The target is a bacterial protein of the polyketide cyclase / dehydrase and lipid transport family. Its site spans helices, strands and loops, and mixes aromatic and other nonpolar side chains with polar and charged ones.

Target sequence: MNVVQPTRVSRTYNQRLAGPPDAVFPLLCPVREADWIEGWAPLLVISNSGVAEPDCVFVTSAKPTDAVWYITRHEPQSGFVEMIRITPGITACRLTIQVSAVADGSVAAVTYCHTSLGPEGDAFVASFTDEYYCKMMQDWESRINHYLLCGSMLRSSGE

The starting design, a 78-residue minibinder: MKRHLFRVYEEGDDPYVIRFAAIDSEEEVELSKEEVINLLKEKGVEFENEEGVEVEEIAKGELPEEVFDNLEPVVELD

Predicted starting complex, target first:
Amino acid sequence: MNVVQPTRVSRTYNQRLAGPPDAVFPLLCPVREADWIEGWAPLLVISNSGVAEPDCVFVTSAKPTDAVWYITRHEPQSGFVEMIRITPGITACRLTIQVSAVADGSVAAVTYCHTSLGPEGDAFVASFTDEYYCKMMQDWESRINHYLLCGSMLRSSGE
Amino acid sequence: MKRHLFRVYEEGDDPYVIRFAAIDSEEEVELSKEEVINLLKEKGVEFENEEGVEVEEIAKGELPEEVFDNLEPVVELD
């Protein structure tokens, strides 16, 4: 048994979303994300309901190995979802999203916590800076807000 | 050996699962996006849409030295 200190990073971004929690929360789903994230196409989704639910498992295409996700908590009434992503030999990740109502829509607090499992994970954790995370979260924020306002997917135009 | 480290991301992949590709060479070389992609393909890496592949070089000082140096090279050039 080898017990070590973690190589880990956790970052939270508070997204300002253009809809109430009951419009936002259903979109935070591996099936529904195909409606607003260009190119999002999980290889497999295992769900009784056909959408995000407790114990839902899904697989996303990744390199060098695909990622396996497990939804551990899914609480629509409180606007909370938690899931674990394992990329074998690279990282173990916990994602939480808490959606809360505000006067003009919602705030989604999105937290990724990545723990390294080896040299590639160490490189990932070291490169997962505040700047990097903010850029990715701002892109996500733009895409979900476009969908909330327009009812369609924001698409890359080459600019 | 000189190490050239790249972050490689294909549009449609999970953005939080990122490939780091270390390419080692005897001499300092400049590698274009297309050259990096071709070298990876020669080593058996598969891309679904090459035009959707992003390649960003990571300079040695951007990571802790031990982390940068401990990665296995994917390609070794003459």
């Amino acid at each position: 048994m080898n017990v070590v200190q973690p190589t880990r990073v956790s970052r939270t971004y508070n997204q300002r979303l253009a809809g109430p929690p009951d419009a936002v929360f259903p979109l935070l789903c591996p099936v529904r994300e195909a409606d607003w994230i260009e190119g999002w196409a999980p290889l497999l989704v295992i769900s009784n309901s056909g959408v995000a639910e407790p114990d839902c498992v899904f697989v996303t295409s990744a390199k060098p190995t695909d990622a396996v996700w497990y939804i551990t908590r899914h609480e629509p009434q409180s606007g909370f979802v938690e899931m674990i992503r394992i990329t074998p030999g690279i990282t173990a990740c916990r994602l939480t999203i808490q959606v809360s109502a505000v006067a003009d829509g919602s705030v989604a607090a999105v937290t990724y916590c990545h723990t390294s499992l080896g040299p590639e994970g160490d490189a990932f954790v070291a490169s997962f800076t505040d700047e990097y995370y903010c850029k990715m979260m701002q892109d996500w924020e733009s895409r979900i807000n476009h969908y909330l306002l327009c009812g369609s997917m924001l698409r890359s135009s080459g600019e | 050996m000189k190490r050239h480290l790249f972050r490689v991301y294909e549009e449609g992949d999970d953005p939080y699962v990122i490939r780091f590709a270390a390419i080692d060479s005897e001499e300092e070389v400049e590698l274009s996006k297309e050259e990096v992609i071709n070298l990876l393909k020669e080593k058996g890496v598969e891309f679904e849409n090459e035009e959707g592949v992003e390649v960003e070089e990571i300079a040695k000082g951007e990571l802790p030295e031990e982390v940068f140096d401990n990665l296995e090279p994917v390609v070794e050039l003459d």

All structures and binding outcomes here are predictions, with no experiment behind them. Each mutant is made from and compared with the incumbent, the best design so far. The first incumbent, the starting design, cannot be placed reliably on the target.

## Mutant 1: N70T+L71M

N70T+L71M, in the binder's second helix and the following loop, is computed to be unfavorable. Both replacements are conservative, and neither design has a dependable position on the target, so contacts cannot explain the difference. The starting design stays.

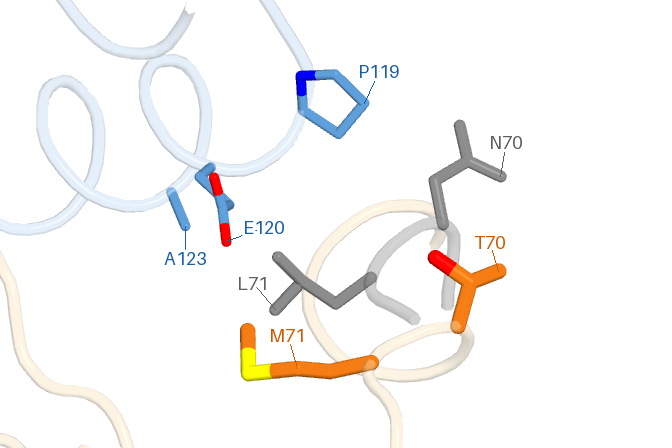
N70T+L71M near target Pro119, Glu120 and Ala123, with old side chains in gray, new ones in orange and target residues in blue. Dashes in these pictures mark polar contacts in a single prediction; a bond that most other predictions lack is treated as absent in the text.

## Mutant 2: D13Q+Y16F

With D13Q+Y16F, both in one binder loop, the modelled interaction gets stronger. The binder now takes a defined position, with Phe16 among target Arg85, Tyr112, His114, Phe124, Phe128 and Met136, and Gln13 just brushing target Ser61, Ala62 and Lys63. This largely aromatic pocket may prefer a ring with no hydroxyl to bury, though the effects of the two replacements cannot be separated. Both are carried forward.

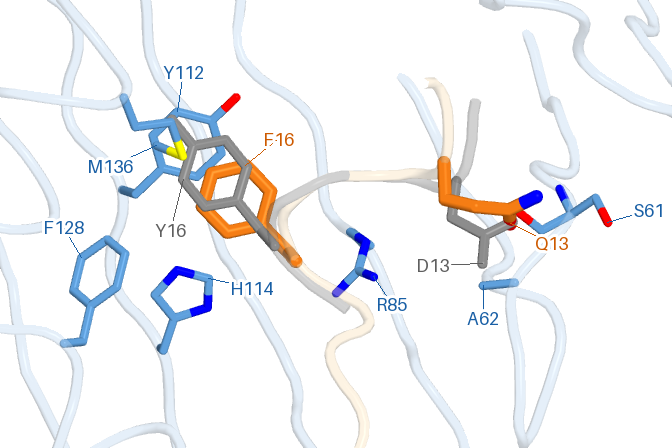
D13Q+Y16F with target Ser61, Arg85, Tyr112, His114, Phe128 and Met136.

## Mutant 3: V17G

The V17G mutant, altered in the same loop, is predicted to bind more tightly and becomes the incumbent. Val17 rests against target Ala62 and Arg85, whereas glycine only grazes these and Lys63. Binder Pro15 also loses its contact with target Met136. Since contact decreases, the benefit may come from relieved crowding or from a backbone shape that glycine adopts more easily.

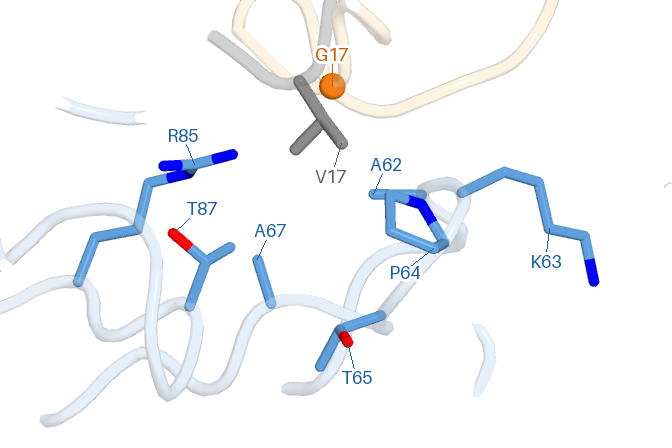
V17G beside target Ala62, Lys63, Pro64 and Arg85.

## Mutant 4: Q13E+L71F

Q13E+L71F, in separate binder loops, is computed to be strongly unfavorable and is dropped. In the incumbent, Gln13 hydrogen-bonds to target Ser61 and the backbone of Ala62, while Leu71 lies against target Pro119, Glu120 and Ala123. The mutant has no reliable placement. The added charge, the bulkier ring or both could be responsible.

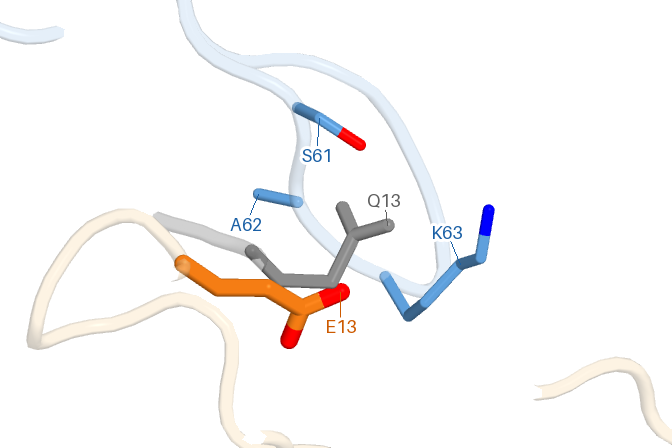
The Q13E replacement next to target Ser61, Ala62 and Lys63.

## Mutant 5: F16R

F16R makes the modelled interaction much weaker. Phe16 occupies the target pocket around Tyr112, Phe124 and Phe128, and with arginine there the binder no longer docks convincingly. Burying a positive charge among these rings, close to target Arg85, is probably costly. Phe16 stays.

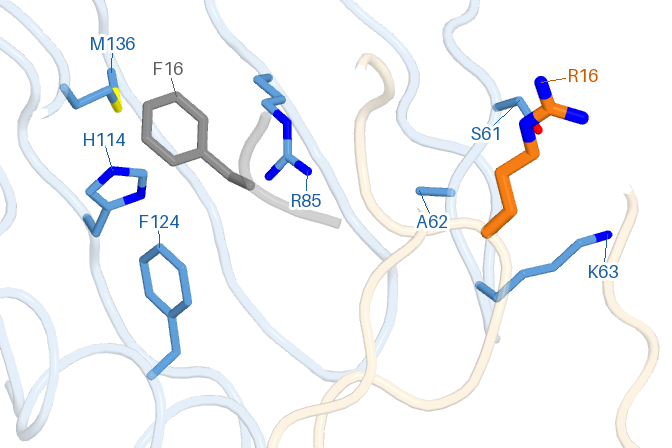
F16R laid onto the incumbent's pose, with target Arg85, His114, Phe124 and Met136.

## Mutant 6: D14Y

The loop mutant D14Y is predicted to bind far more weakly and is set aside. Binder Asp14 hydrogen-bonds to target Thr60 and Trp69, forms a salt bridge with Arg85, and shares a backbone hydrogen bond with Ser61. With tyrosine, no dependable arrangement emerges. A large neutral ring presumably cannot stand in for a compact carboxylate in this network.

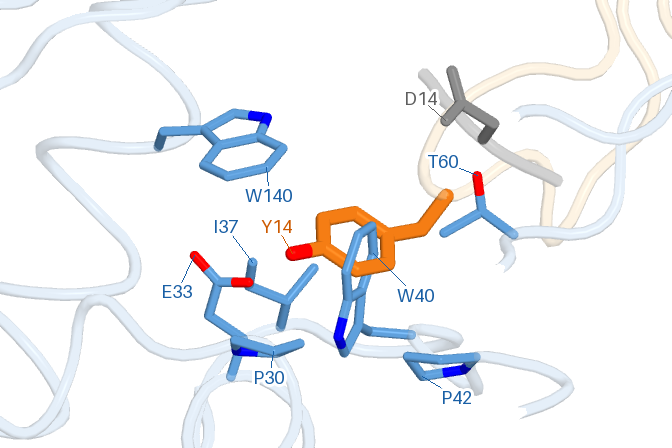
D14Y superposed on the incumbent's pose, with target Ile37, Trp40, Thr60 and Trp140.

## Mutant 7: D14L

D14L is computed to be highly unfavorable, so Asp14 remains. Leucine is nearer to aspartate in size and branching, but its side chain can neither hydrogen-bond to target Thr60 and Trp69 nor pair with Arg85. The binder's position again becomes uncertain, which suggests that a similar shape is not enough.

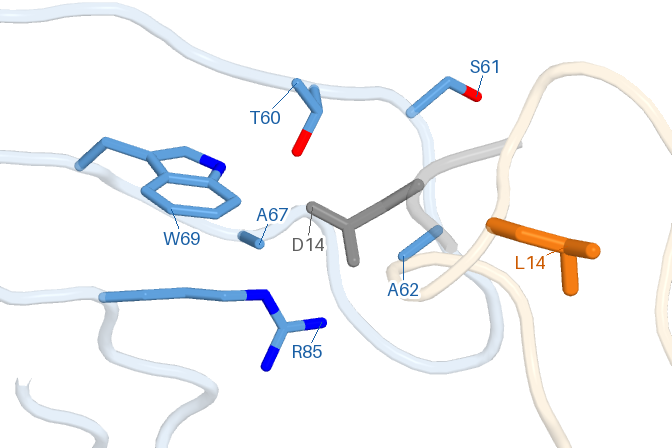
D14L laid onto the incumbent's pose, among target Thr60, Ser61, Trp69 and Arg85.

## Mutant 8: D14E+F16Y

Under D14E+F16Y the modelled interaction gets far weaker, and neither replacement is kept. Glu14 retains the salt bridge to target Arg85 and touches Trp40 and Trp69, but lacks aspartate's hydrogen bonds. Tyr16 meets target Trp69, Tyr112 and Met136, giving up Arg85, His114, Phe124 and Phe128. The extra methylene or the extra hydroxyl may spoil a close fit, but neither is tested alone.

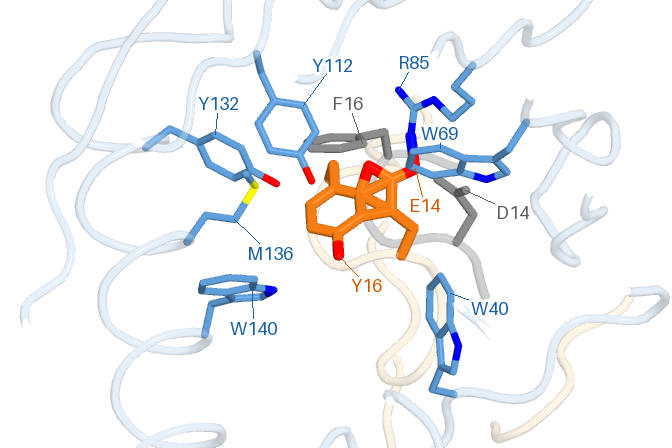
D14E+F16Y with target Trp40, Trp69, Arg85, Tyr112 and Met136.

## Mutant 9: R19L

R19L, in the binder's second strand, gives a design predicted to bind much more tightly, and it is carried forward. Both side chains lie against target Pro64. Elsewhere, binder Arg7 gains a hydrogen bond to target Tyr132, while target Lys63 acquires a salt bridge from Glu10 and a hydrogen bond from Gln13. Binder Leu63 loses touch with target Ser127. Leucine plausibly suits the nonpolar proline ring, and removing a positive charge may make the neighboring lysine easier to engage.

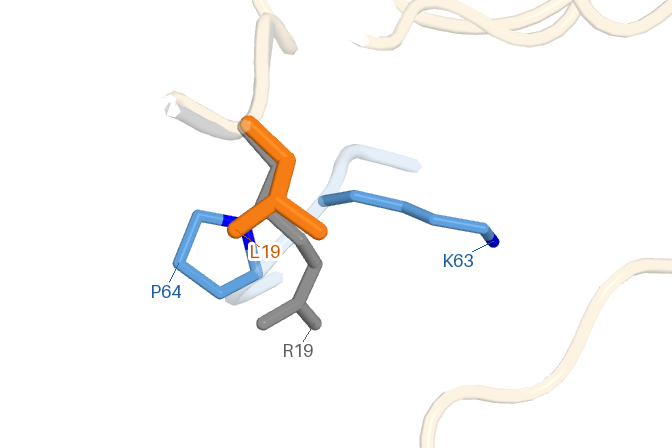
R19L beside target Lys63 and Pro64.

## Mutant 10: Q13D

Q13D leaves predicted binding essentially unchanged, so the incumbent keeps Gln13. Aspartate preserves the hydrogen bond to target Ser61, touches Ala62, and exchanges the hydrogen bond to Lys63 for a salt bridge. Binder Asp14 meanwhile loses contact with Ala62. Either polar side chain seems adequate in this setting.

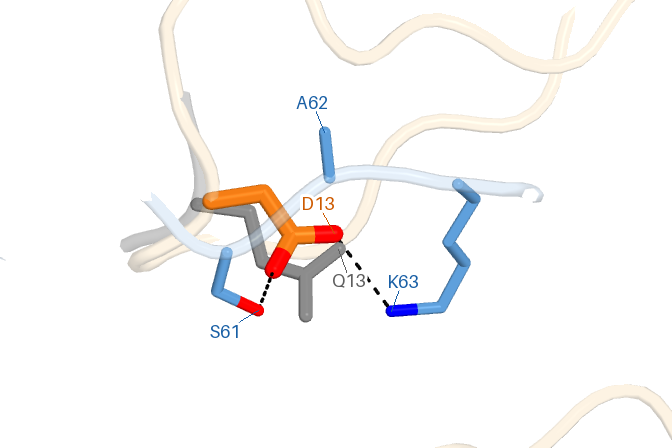
Q13D with target Ser61, Ala62 and Lys63.

## Mutant 11: D14G

The modelled interaction gets much weaker with D14G, which is discarded. Glycine makes no lasting contact, so the links to target Thr60, Ser61, Trp69 and Arg85 disappear. Binder Phe16 trades target Phe128 for Trp69, and the hydrogen bonds from Arg7 to target Tyr132 and from Gln13 to target Lys63 are lost. Asp14 appears to position more than its own loop.

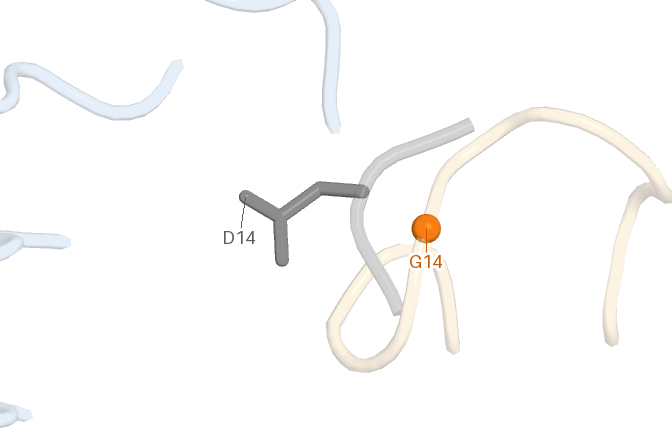
D14G with the incumbent laid onto the mutant's pose, and no target residue near enough to draw.

## Mutant 12: D14W

D14W is computed to be very unfavorable and is not retained. Tryptophan leaves aspartate's partners and lies against target Lys135, Met136 and Asp139. Binder Phe16 loses target Phe128, and binder Glu11 comes close to the like-charged target Glu38. The indole probably cannot fit where the carboxylate sits, and its new contacts do not compensate.

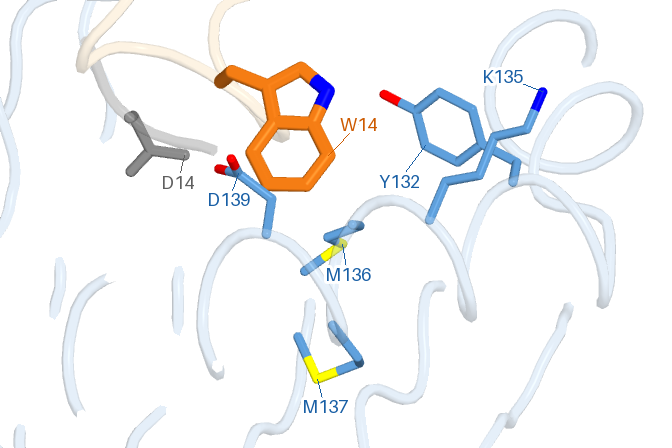
D14W near target Lys135, Met136 and Asp139, with the incumbent laid onto the mutant's pose.

## Mutant 13: L63Q

With L63Q, in a loop before the second helix, the binder is predicted to bind far more weakly. Leu63 touches target Ala126, whereas glutamine finds no consistent partner. Binder Leu19 leaves target Pro64, and the hydrogen bonds from Arg7 to target Tyr132 and Gln13 to target Lys63 go, although Phe68 reaches target Ala123. A small hydrophobic contact may thus steady the wider interface. Leu63 stays.

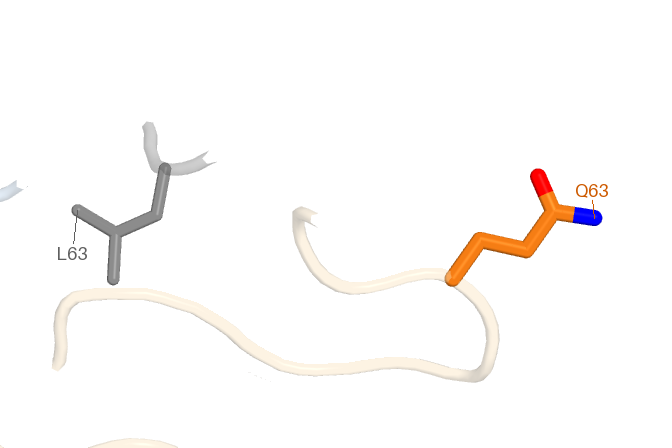
L63Q with the incumbent superposed on the mutant's pose, and no target residue within drawing range.

## Mutant 14: I18L+L19M

I18L+L19M, where the binder loop enters the second strand, is computed to be unfavorable and is dropped. Leu18 keeps isoleucine's contact with target Phe124, but Met19 meets target Lys63 instead of Pro64. New links appear, including a salt bridge from Glu11 to target Arg143, while the hydrogen bonds from Arg7 to target Tyr132 and Gln13 to target Lys63 vanish. Both positions remain nonpolar, so shape probably matters at one or both.

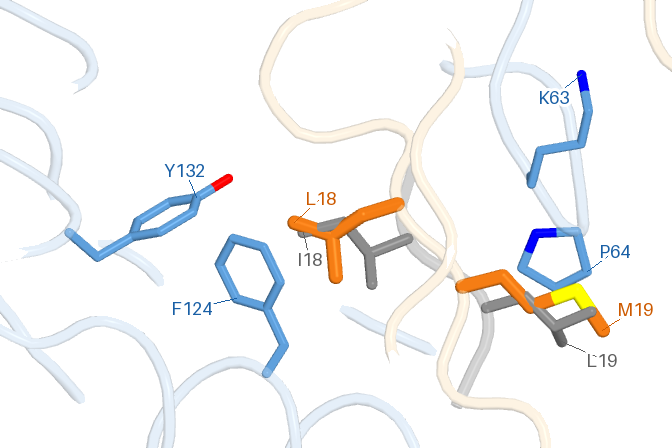
I18L+L19M with target Lys63, Pro64, Phe124 and Tyr132.

## Mutant 15: L63R

L63R makes the modelled interaction far weaker, and the incumbent stands. Arginine gives up leucine's contact with target Ala126 and settles on nothing else. Binder Phe68 takes over from Val67 at target Ala123, and Leu19 again leaves target Pro64. Together with L63Q, this suggests that the alanine's methyl group needs a nonpolar partner.

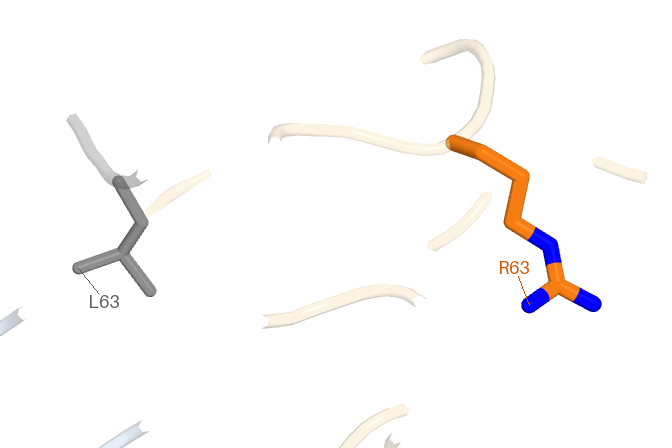
L63R with the incumbent laid onto the mutant's pose, where no target residue is close enough to show.

## Mutant 16: F47R+L71K

The F47R+L71K mutant, changed in two binder loops, is predicted to bind much more weakly and is set aside. In the incumbent, Phe47 leans on target Lys63, and Leu71 on target Pro119, Glu120 and Ala123. The mutant cannot be placed reliably. Arg47 may repel the target lysine, and Lys71 may cover the helix less well, but their shares are unknown.

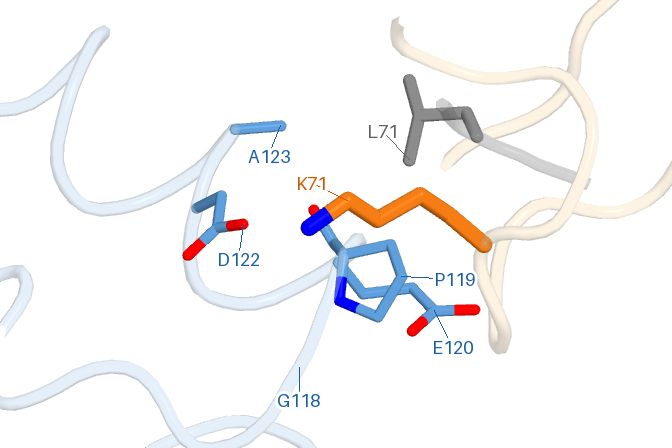
The L71K replacement laid onto the incumbent's pose, near target Pro119, Glu120, Asp122 and Ala123.

## Mutant 17: G17V

G17V, which restores the starting residue, is computed to be strongly unfavorable, so Gly17 stays. Valine again rests against target Ala62 and Arg85, which glycine only skims, and binder Pro15 and Phe16 gain contacts with target Tyr132. However, Arg7 loses its hydrogen bond to that tyrosine, and Glu10 and Gln13 release target Lys63. As mutant 3 also suggests, valine may push the loop into a less suitable arrangement.

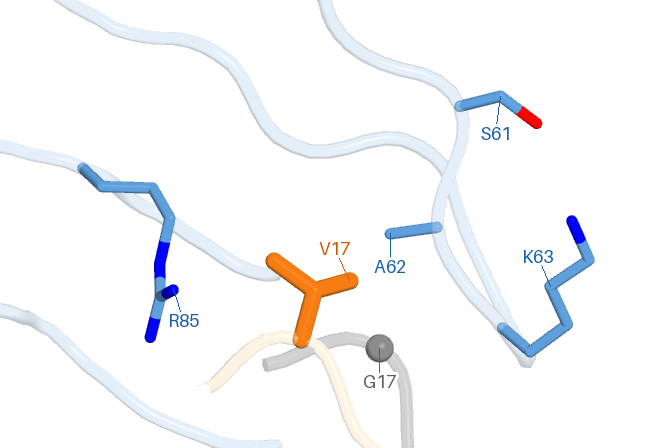
G17V beside target Ser61, Ala62, Lys63 and Arg85.

## What the target wants from a binder

The best design is mutant 9, which carries D13Q+Y16F+V17G+R19L. Its interface is modelled with confidence, and it is predicted to bind far more tightly than the starting design.

Final sequence: MKRHLFRVYEEGQDPFGILFAAIDSEEEVELSKEEVINLLKEKGVEFENEEGVEVEEIAKGELPEEVFDNLEPVVELD

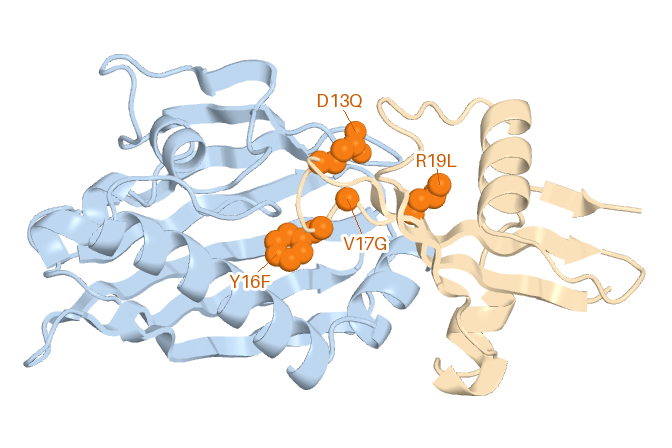
The whole final complex, with the target in pale blue, the binder in pale orange and the side chains that differ from the start as orange spheres.

The predictions favor a binder loop anchored by Asp14 and Phe16. Position 14 needs a short acidic side chain for target Thr60, Trp69 and Arg85, and position 16 does best with a plain aromatic ring in the pocket around target Tyr112, Phe124 and Phe128. Glycine is preferred to valine at 17, while 13 accepts glutamine or aspartate beside target Ser61 and Lys63.

Around that loop, the predictions favor leucine at 19 against target Pro64 and at 63 against target Ala126, with binder Arg7 and Glu10 supplying polar links to target Tyr132 and Lys63. Binder Ile18, Phe47 and Leu71 add nonpolar contact but are changed only in pairs with other residues, and Phe20 and Val67 contact the target but are untested.

They argue against glycine, leucine or large rings at 14, arginine at 16 or 19, and polar or charged side chains at binder position 63. Even conservative replacements in the anchoring loop deserve caution, and added contact does not by itself mean tighter predicted binding.